A phenylalanine on one of the target's helices is the landmark of this binding site, which also takes in a hydrophobic stretch of another helix and a cluster of aspartates. The target is a DNA polymerase beta domain protein region from Chloroflexota.

Target sequence: MLARLRAIAAQIRRERDVEDIRVFGSLARGDATGTSDVDVLIIVRHSAEPDMVRRILSFLPYFDLDRGTDLLVYTRAELEQQLAAQNPFLHRIWRESLPL

The binder is an 85-residue minibinder that meets it with two helices and the loop between them.

Starting sequence: SEEERIAREAEEEIRKAIIEAREIIGVFRDKLKGYPSPEGAALARAYLKKKFAEKLQRIMNKYGTPEARIKEALAEIERAIDENI

The predicted pose of the binder on its target:
């Protein structure tokens, strides 16, 4: 699974203006099974699209996988704001995440 | 028994899905506070309802969980979506 995700991340980096692509959740913790959901955090430098769902839908086609895929797409500034505000969910996923 | 183990694992997965749903609902609610959009809110509600219906369906398929329990969990998630987004 990680090799597949790294190939997807490389394709996204070639085609899109992204700063970081990270895995979180069970894959990042090392407790994923063969049927575990895939949790991915994408950080873009800027976005003309403020709506999180529309951002997700623009990236989702890259993840043609045989399991559930969860995407979150933040700008760098949004992520920094949420971490400074000590959002517990964002702190947890940032802390556990691993770069692809 | 094996049946009791399977039922416990399924229930744990359902409870994790509900917790995940509430966390993700918070993400979308916070985004909509910072950039209010009626169209964005409607899209978020539809996206989240579909996402968690599909996740609960995969749990039901994997564990053989009774449909009634899946409907109950989905109703709980949908109420949280409607109340917060």
């Amino acid at each position: 699974m990680l090799a597949r995700l790294r190939a997807i991340a490389a394709q996204i980096r070639r085609e899109r203006d992204v700063e970081d692509i990270r895995v979180f959740g069970s894959l990042a913790r090392g407790d994923a099974t063969g049927t575990s959901d895939v949790d991915v955090l994408i950080i873009v430098r800027h976005s003309a699209e403020p709506d999180m769902v529309r951002r997700i839908l623009s990236f989702l086609p890259y993840f043609d996988l045989d399991r559930g895929t969860d995407l979150l797409v933040y700008t760098r500034a949004e992520l920094e704001q949420q971490l400074a505000a000590q959002n517990p969910f964002l702190h947890r996923i940032w802390r556990e995440s691993l770069p692809l | 028994s094996e049946e009791e183990r399977i039922a416990r694992e399924a229930e744990e997965e359902i409870r994790k899905a509900i917790i995940e749903a509430r966390e993700i609902i918070g993400v979308f609610r916070d985004k909509l506070k910072g950039y209010p959009s009626p169209e964005g809110a409607a899209l978020a509600r539809a996206y989240l309802k579909k996402k968690f219906a599909e996740k609960l369906q995969r749990i039901m398929n994997k564990y053989g969980t009774p449909e009634a329990r899946i409907k109950e969990a989905l109703a709980e998630i949908e109420r949280a979506i409607d109340e917060n987004i």

All structures and binding outcomes described here are computed predictions, with nothing measured in the laboratory.

At the start, the binder's first helix lies against that phenylalanine, F89, and reaches target P50, M52 and V53. Its second helix rests on target V53, R54 and I56 and offers positive side chains to target D37 and D70. Each variant makes one or more swaps in the current lead, the best binder so far, which to begin with is the starting design.

What does L43->M do to complex formation with the target? It is predicted to leave it about the same. In the binder's second helix, methionine rests against target V53 and R54 just as leucine does, so one hydrophobic side chain appears to stand in for the other. The current lead keeps L43.

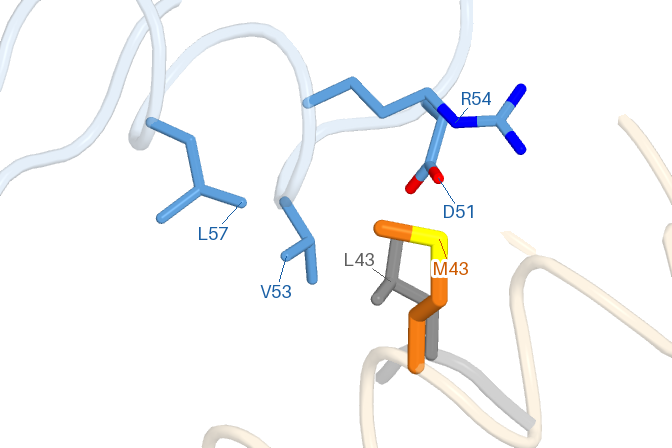
L43->M beside target D51, V53, R54 and L57, with the old side chain gray, the new one orange and the target's residues blue. Throughout, dashed lines are the polar contacts of just the one model drawn; some don't hold up in repeat predictions, and the text doesn't count them.

Is D30->A + L43->V an improvement or a regression? A predicted regression, and neither swap is kept. Beforehand, D30 in the binder's first helix grazes target Q82 and N87, while L43 leans on target V53 and R54. Afterwards, the binder cannot be placed on the target reliably. Valine's shorter reach may matter, but either swap could be responsible.

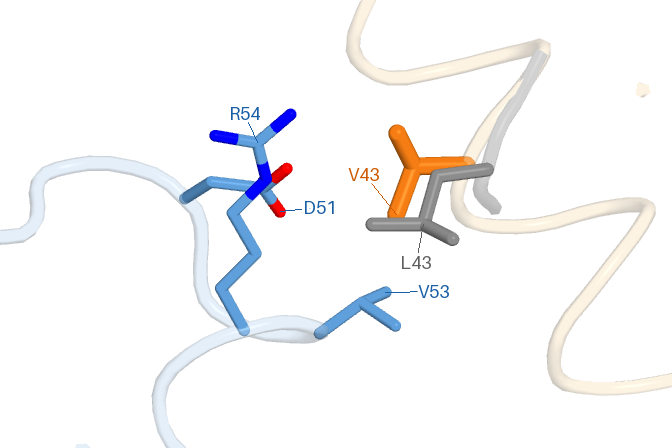
L43->V with target D51, V53 and R54.

How would you characterise the effect of Y47->F? Unfavourable: predicted binding suffers, so tyrosine stays. From the binder's second helix, Y47 lies against target V53 and I56. Phenylalanine lacks only the hydroxyl, yet the variant has no dependable bound arrangement. The tyrosine's contacts do not explain that sensitivity.

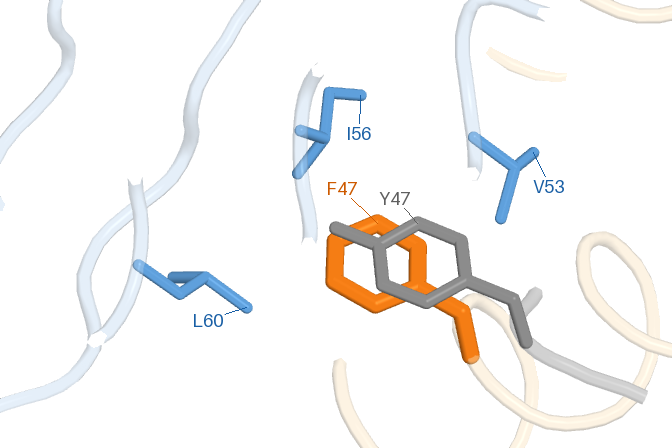
Y47->F near target V53, I56 and L60.

Does F28->L compromise binding relative to the current lead? Yes, it is predicted to, and the variant is set aside. The ring of F28, in the binder's first helix, covers target M52 and V53. Leucine offers less hydrophobic surface, which may be the cost here, though the modelled complex is too uncertain to show its contacts.

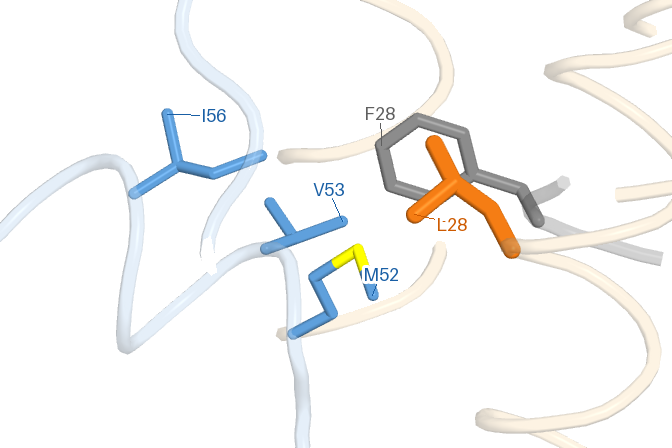
F28->L facing target M52, V53 and I56.

What outcome would you expect from E20->R? Complex formation is predicted to be strongly favoured. E20, in the binder's first helix, holds a negative charge close to target D37, D39 and D70. Arginine instead forms salt bridges with D39 and D70, so repulsion probably gives way to attraction. Elsewhere, binder D30 gains a hydrogen bond to target N87 and binder K31 settles against target E78, while binder I24 leaves target F89. This variant becomes the current lead.

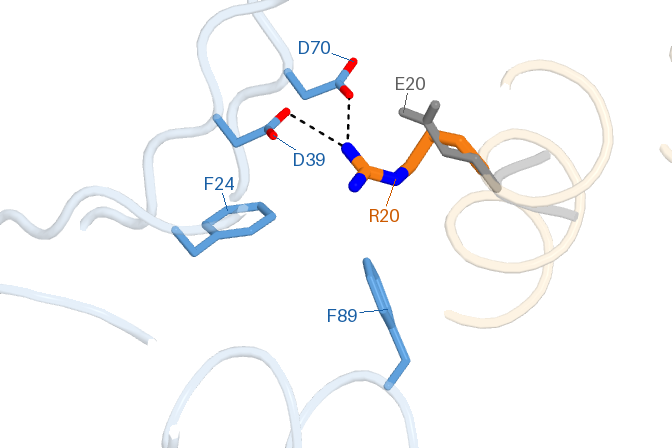
E20->R among target F24, D39, D70 and F89.

Is E23->A a step forward or a step back? A step back in predicted binding, so E23 remains. This first-helix glutamate lies against target F89 and forms a salt bridge with target R92. Alanine still touches F89, and binder I24 regains contact with that ring, which leaves the lost charge pair as the likely cause.

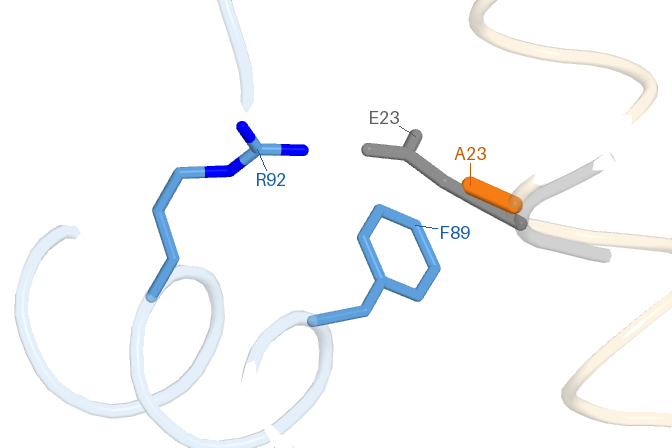
E23->A beside target F89 and R92.

What is the effect of D30->L on binding? Neutral: predicted binding is essentially unaltered. The binder trades a hydrogen bond to target N87 for leucine packing against target Q82, and its F28 loses touch with target I56. That hydrogen bond seems dispensable, but the current lead stays as it is.

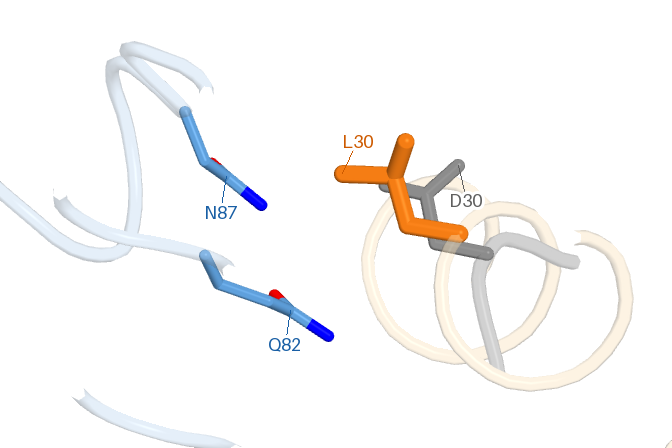
D30->L with target Q82 and N87.

Does E23->Y + V27->L compromise binding? Yes, severely in the prediction, and both swaps are dropped. Tyrosine lies against target F89 and I93 and hydrogen-bonds to the F89 backbone, but gives up the salt bridge to target R92. A helical turn away, binder V27 touches target M52 and F89, whereas leucine reaches L72, F89 and L90. Binder Y35 also slips off target P50. The missing bridge fits the result for E23->A, although this pair cannot apportion the blame.

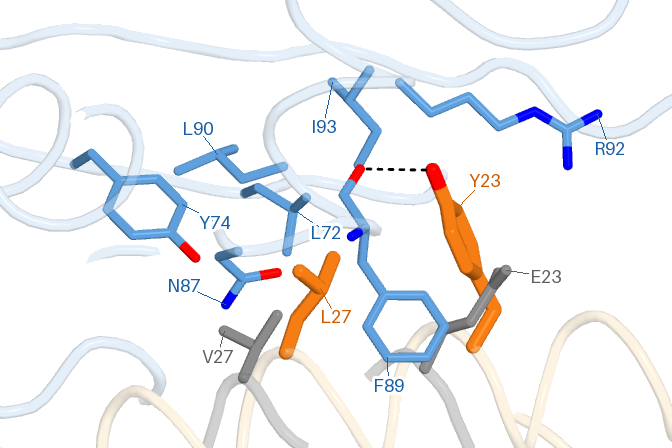
E23->Y + V27->L amid target L72, F89, L90, R92 and I93.

How does complex formation respond to R20->P? It is predicted to be disfavoured, so arginine stays. The salt bridges to target D39 and D70 vanish, and proline makes no lasting contact in their place. Binder D30 also loses its bond to target N87, and binder K31 its packing against target E78. Lacking a backbone amide hydrogen, proline may disturb the helix as well.

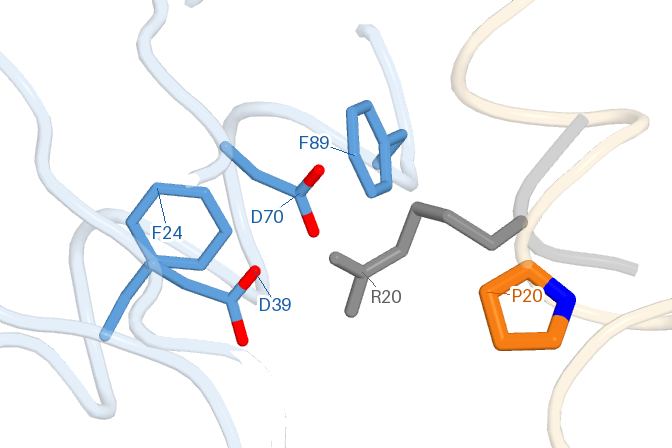
R20->P near target F24, D39, D70 and F89.

Is M60->K an improvement or a regression? Neither; it is predicted to perform on par, and is not carried forward. At this position in the binder's second helix, neither side chain steadily contacts the target, so the new charge presumably has little to act on.

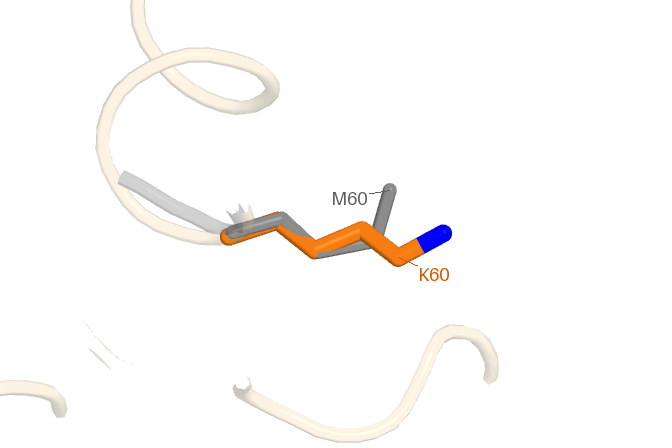
M60->K, with no target residue near enough to draw.

How would you describe the effect of K31->N? Favourable: predicted binding improves. K31, in the binder's first helix, hydrogen-bonds to the backbone of target P50, touches M52 and pairs with E78, but also sits near the target's positive R55. Asparagine keeps the P50 bond and the M52 contact while adding a bond to the M52 backbone. A short, neutral amide plausibly suits this backbone and avoids the repulsion. Binder L43 gains contact with target L57, and binder D30 loses its bond to target N87. The current lead now carries R20 and N31.

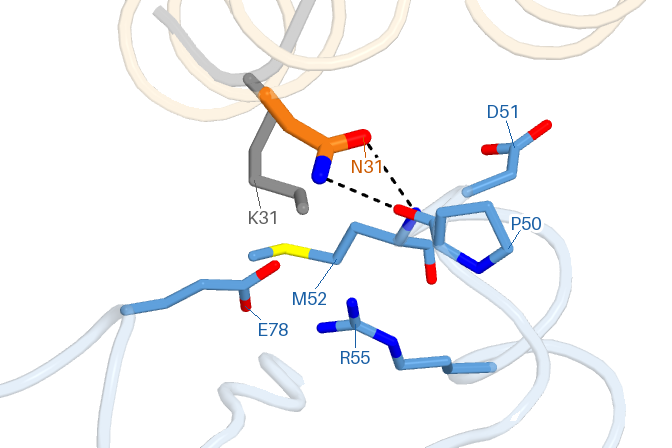
K31->N beside target P50, D51, M52, R55 and E78.

Does Y47->I + K55->N compromise binding? Yes, the predicted loss is large, and neither swap is kept. Binder Y47 spans target V53, I56 and L57, while the smaller isoleucine reaches only L57. Further along the second helix, K55 forms a salt bridge with target D37, which asparagine merely brushes. Binder F28 also loses target M52. Packing and charge pairing shrink together, so either could account for the result.

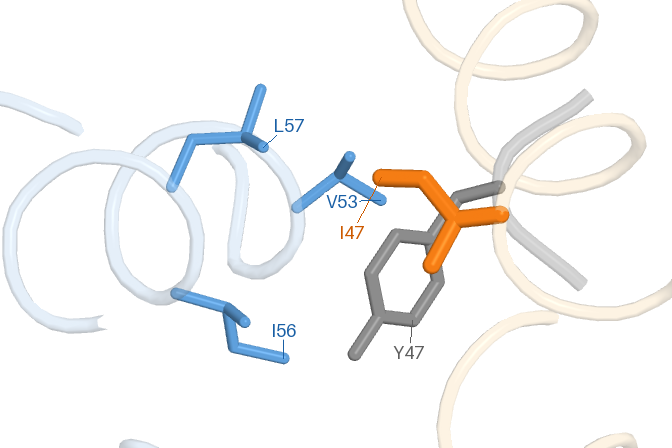
Y47->I against target V53, I56 and L57.

What would you predict for Y35->F + L43->D? Complex formation is computed to be disfavoured, and the current lead stands. In the binder's loop, residue 35 moves from target P50 to E78. Aspartate at 43 keeps target V53 and pairs with R54, but loses L57 and sits near the negative D51. Binder N31 also exchanges its bonds to the target backbone for one to E78. The new salt bridge apparently cannot offset these changes, and neither swap is isolated.

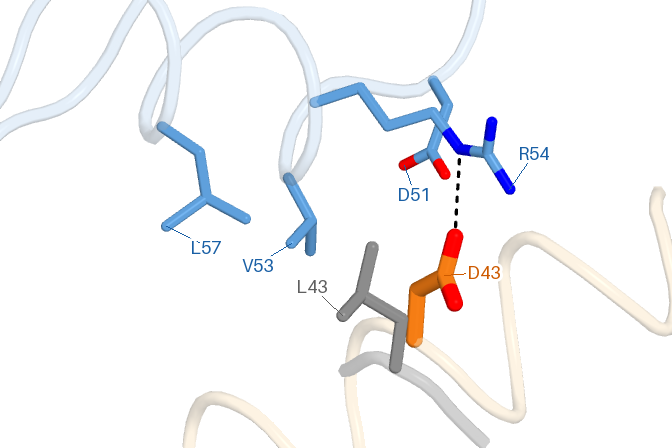
L43->D with target D51, V53, R54 and L57.

Is V27->L + L43->N better or worse than the current lead? Neither; predicted binding is comparable, and the pair is not adopted. Leucine at 27 keeps target F89 and trades M52 for L72 and L90. Asparagine at 43 keeps target V53, gives up R54 and L57, and hydrogen-bonds to D51. Binder N31 again turns from the target backbone to E78. Since L27 is tolerated here, tyrosine looks the likelier problem in E23->Y + V27->L.

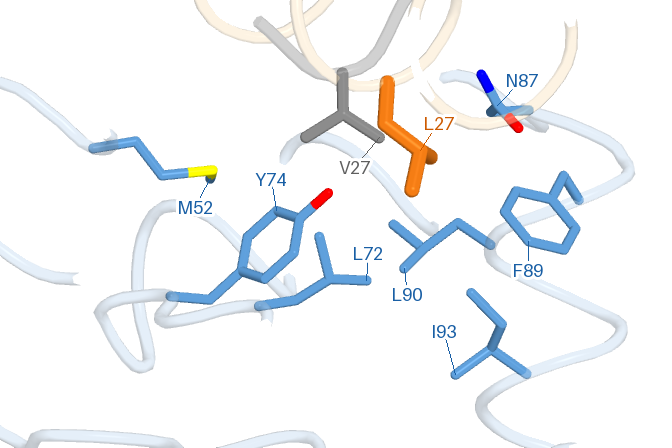
V27->L among target M52, L72, F89 and L90.

What effect does E23->I have? A strongly unfavourable one: predicted binding falls sharply, and glutamate is retained. Isoleucine still meets target F89 but cannot pair with R92. Binder V27 loses target M52 and binder N31 loses its bonds to the target backbone, despite new contacts from binder Y35 to target E78 and Q81. Alanine, tyrosine and isoleucine at 23 all touch F89 in variants that fall behind, which suggests the negative charge matters.

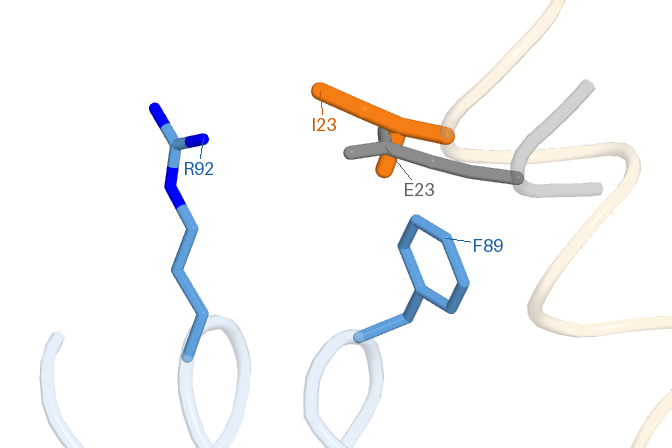
E23->I next to target F89 and R92.

Does D30->E + L43->R compromise binding? No, it is predicted to match the current lead, which stays in place. Glutamate at 30 only skims target Q82, remaining as peripheral as the aspartate. Arginine at 43 still lies along target V53 and R54, loses L57 and forms a salt bridge with D51. Its closeness to the positive R54 may cancel that gain.

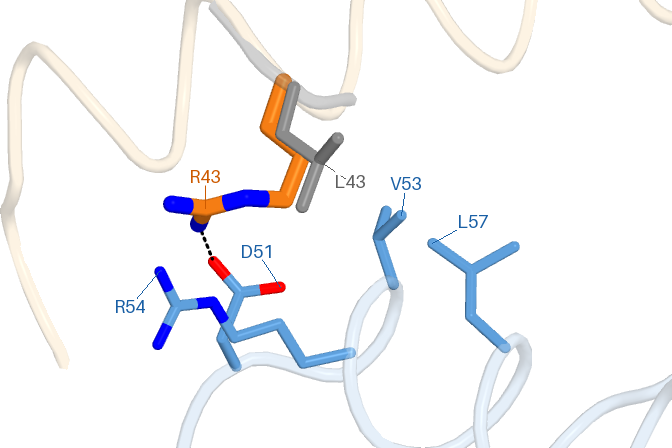
L43->R beside target D51, V53, R54 and L57.

What happens to complex formation with I24->L + Y35->N? It is predicted to be largely unaffected, and neither swap is carried forward. In the binder's first helix, isoleucine at 24 hardly reaches target D70, and leucine only brushes D70 and L72. Asparagine at 35 rests on target P50 as tyrosine does, suggesting that this contact needs no aromatic ring.

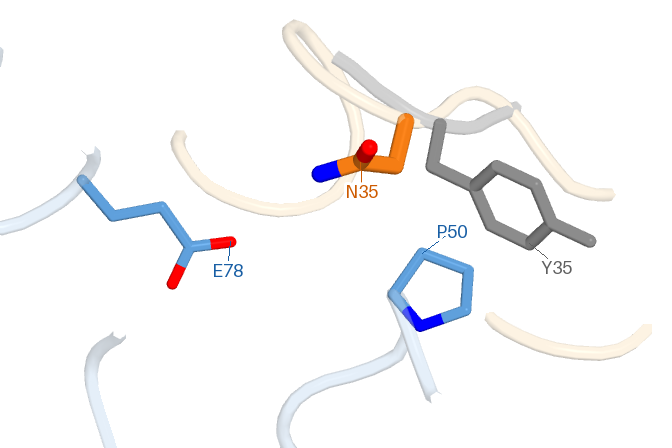
Y35->N near target P50 and E78.

Is K55->N on its own an improvement or a regression? A large predicted regression, so lysine stays. The short, uncharged asparagine scarcely reaches target D37, and the salt bridge is gone. Along the same binder helix, L43, Y47 and K51 lose packing against target L57, I56 and D70, respectively. K55 therefore seems to anchor this helix, and its loss could be enough to explain Y47->I + K55->N.

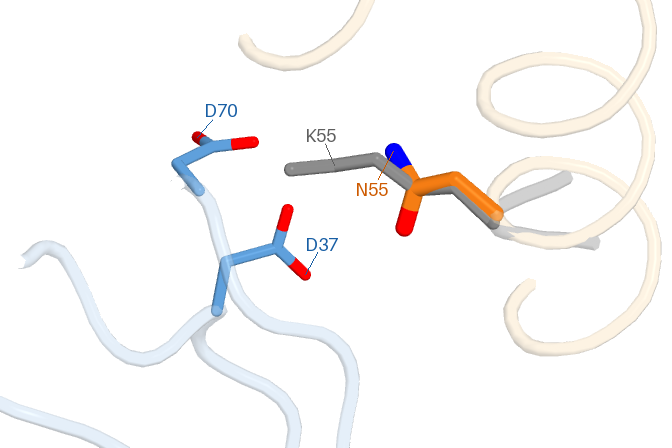
K55->N with target D37 and D70.

How would you characterise F28->L + G34->K? Favourable: binding is predicted to improve, and this variant becomes the current lead. Binder F28 spans target M52, V53 and I56, while leucine touches only M52. At the end of the first helix, lysine at 34 hydrogen-bonds to target Q81, where glycine has no lasting contact. Binder I24 and A44 also settle against target D70 and V53, and binder E39 pairs with target R54. F28->L alone fares worse in the starting design, so it is tempting to credit lysine, but the background differs and G34->K is never tested alone.

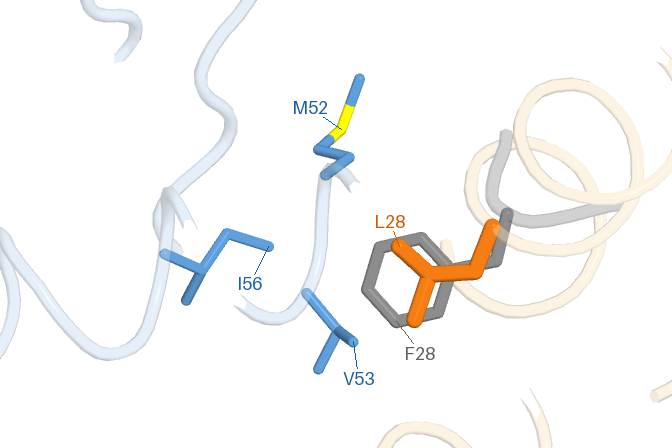
F28->L beside target M52, V53 and I56.

The best design overall carries E20->R + F28->L + K31->N + G34->K and is predicted to bind far better than the start.

Final sequence: SEEERIAREAEEEIRKAIIRAREIIGVLRDNLKKYPSPEGAALARAYLKKKFAEKLQRIMNKYGTPEARIKEALAEIERAIDENI

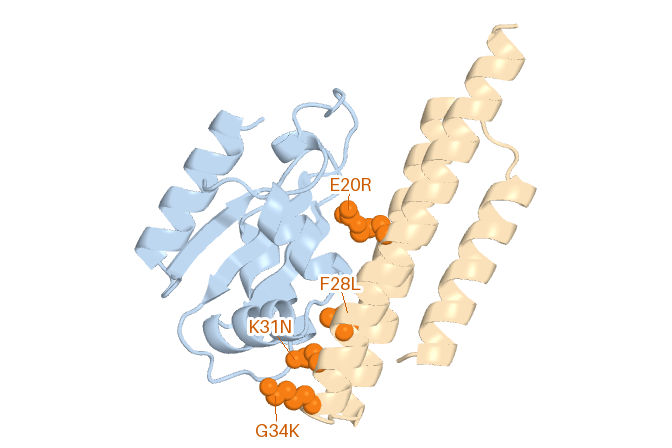
The whole final complex, with the target pale blue, the binder pale orange and the side chains that differ from the start as orange spheres.

Against this target, the predictions favour matching charges above all. The target's acidic D37, D39 and D70 call for long, positive binder side chains, especially arginine at 20 and lysine at 55. Binder K51 and R58 pair with the same cluster, though neither is varied. Binder position 23 needs the opposite charge, a glutamate that meets target R92 while lying against F89.

The predictions also favour tyrosine at binder position 47, over target V53 and I56, and a small neutral amide at 31, bonding to the backbone of target P50 and M52. Hydrophobic residues at binder positions 27 and 28 cover target F89 and M52, with leucine at 28 favoured only in the design that also has lysine at 34. Binder positions 24, 30, 35, 43 and 60 accept some substitutions without a predicted gain, although the paired swaps containing valine or aspartate at 43 fall behind.

The choices to avoid in the binder, by these predictions, are an acid or proline at 20, an uncharged replacement at 23 or 55, and phenylalanine at 47.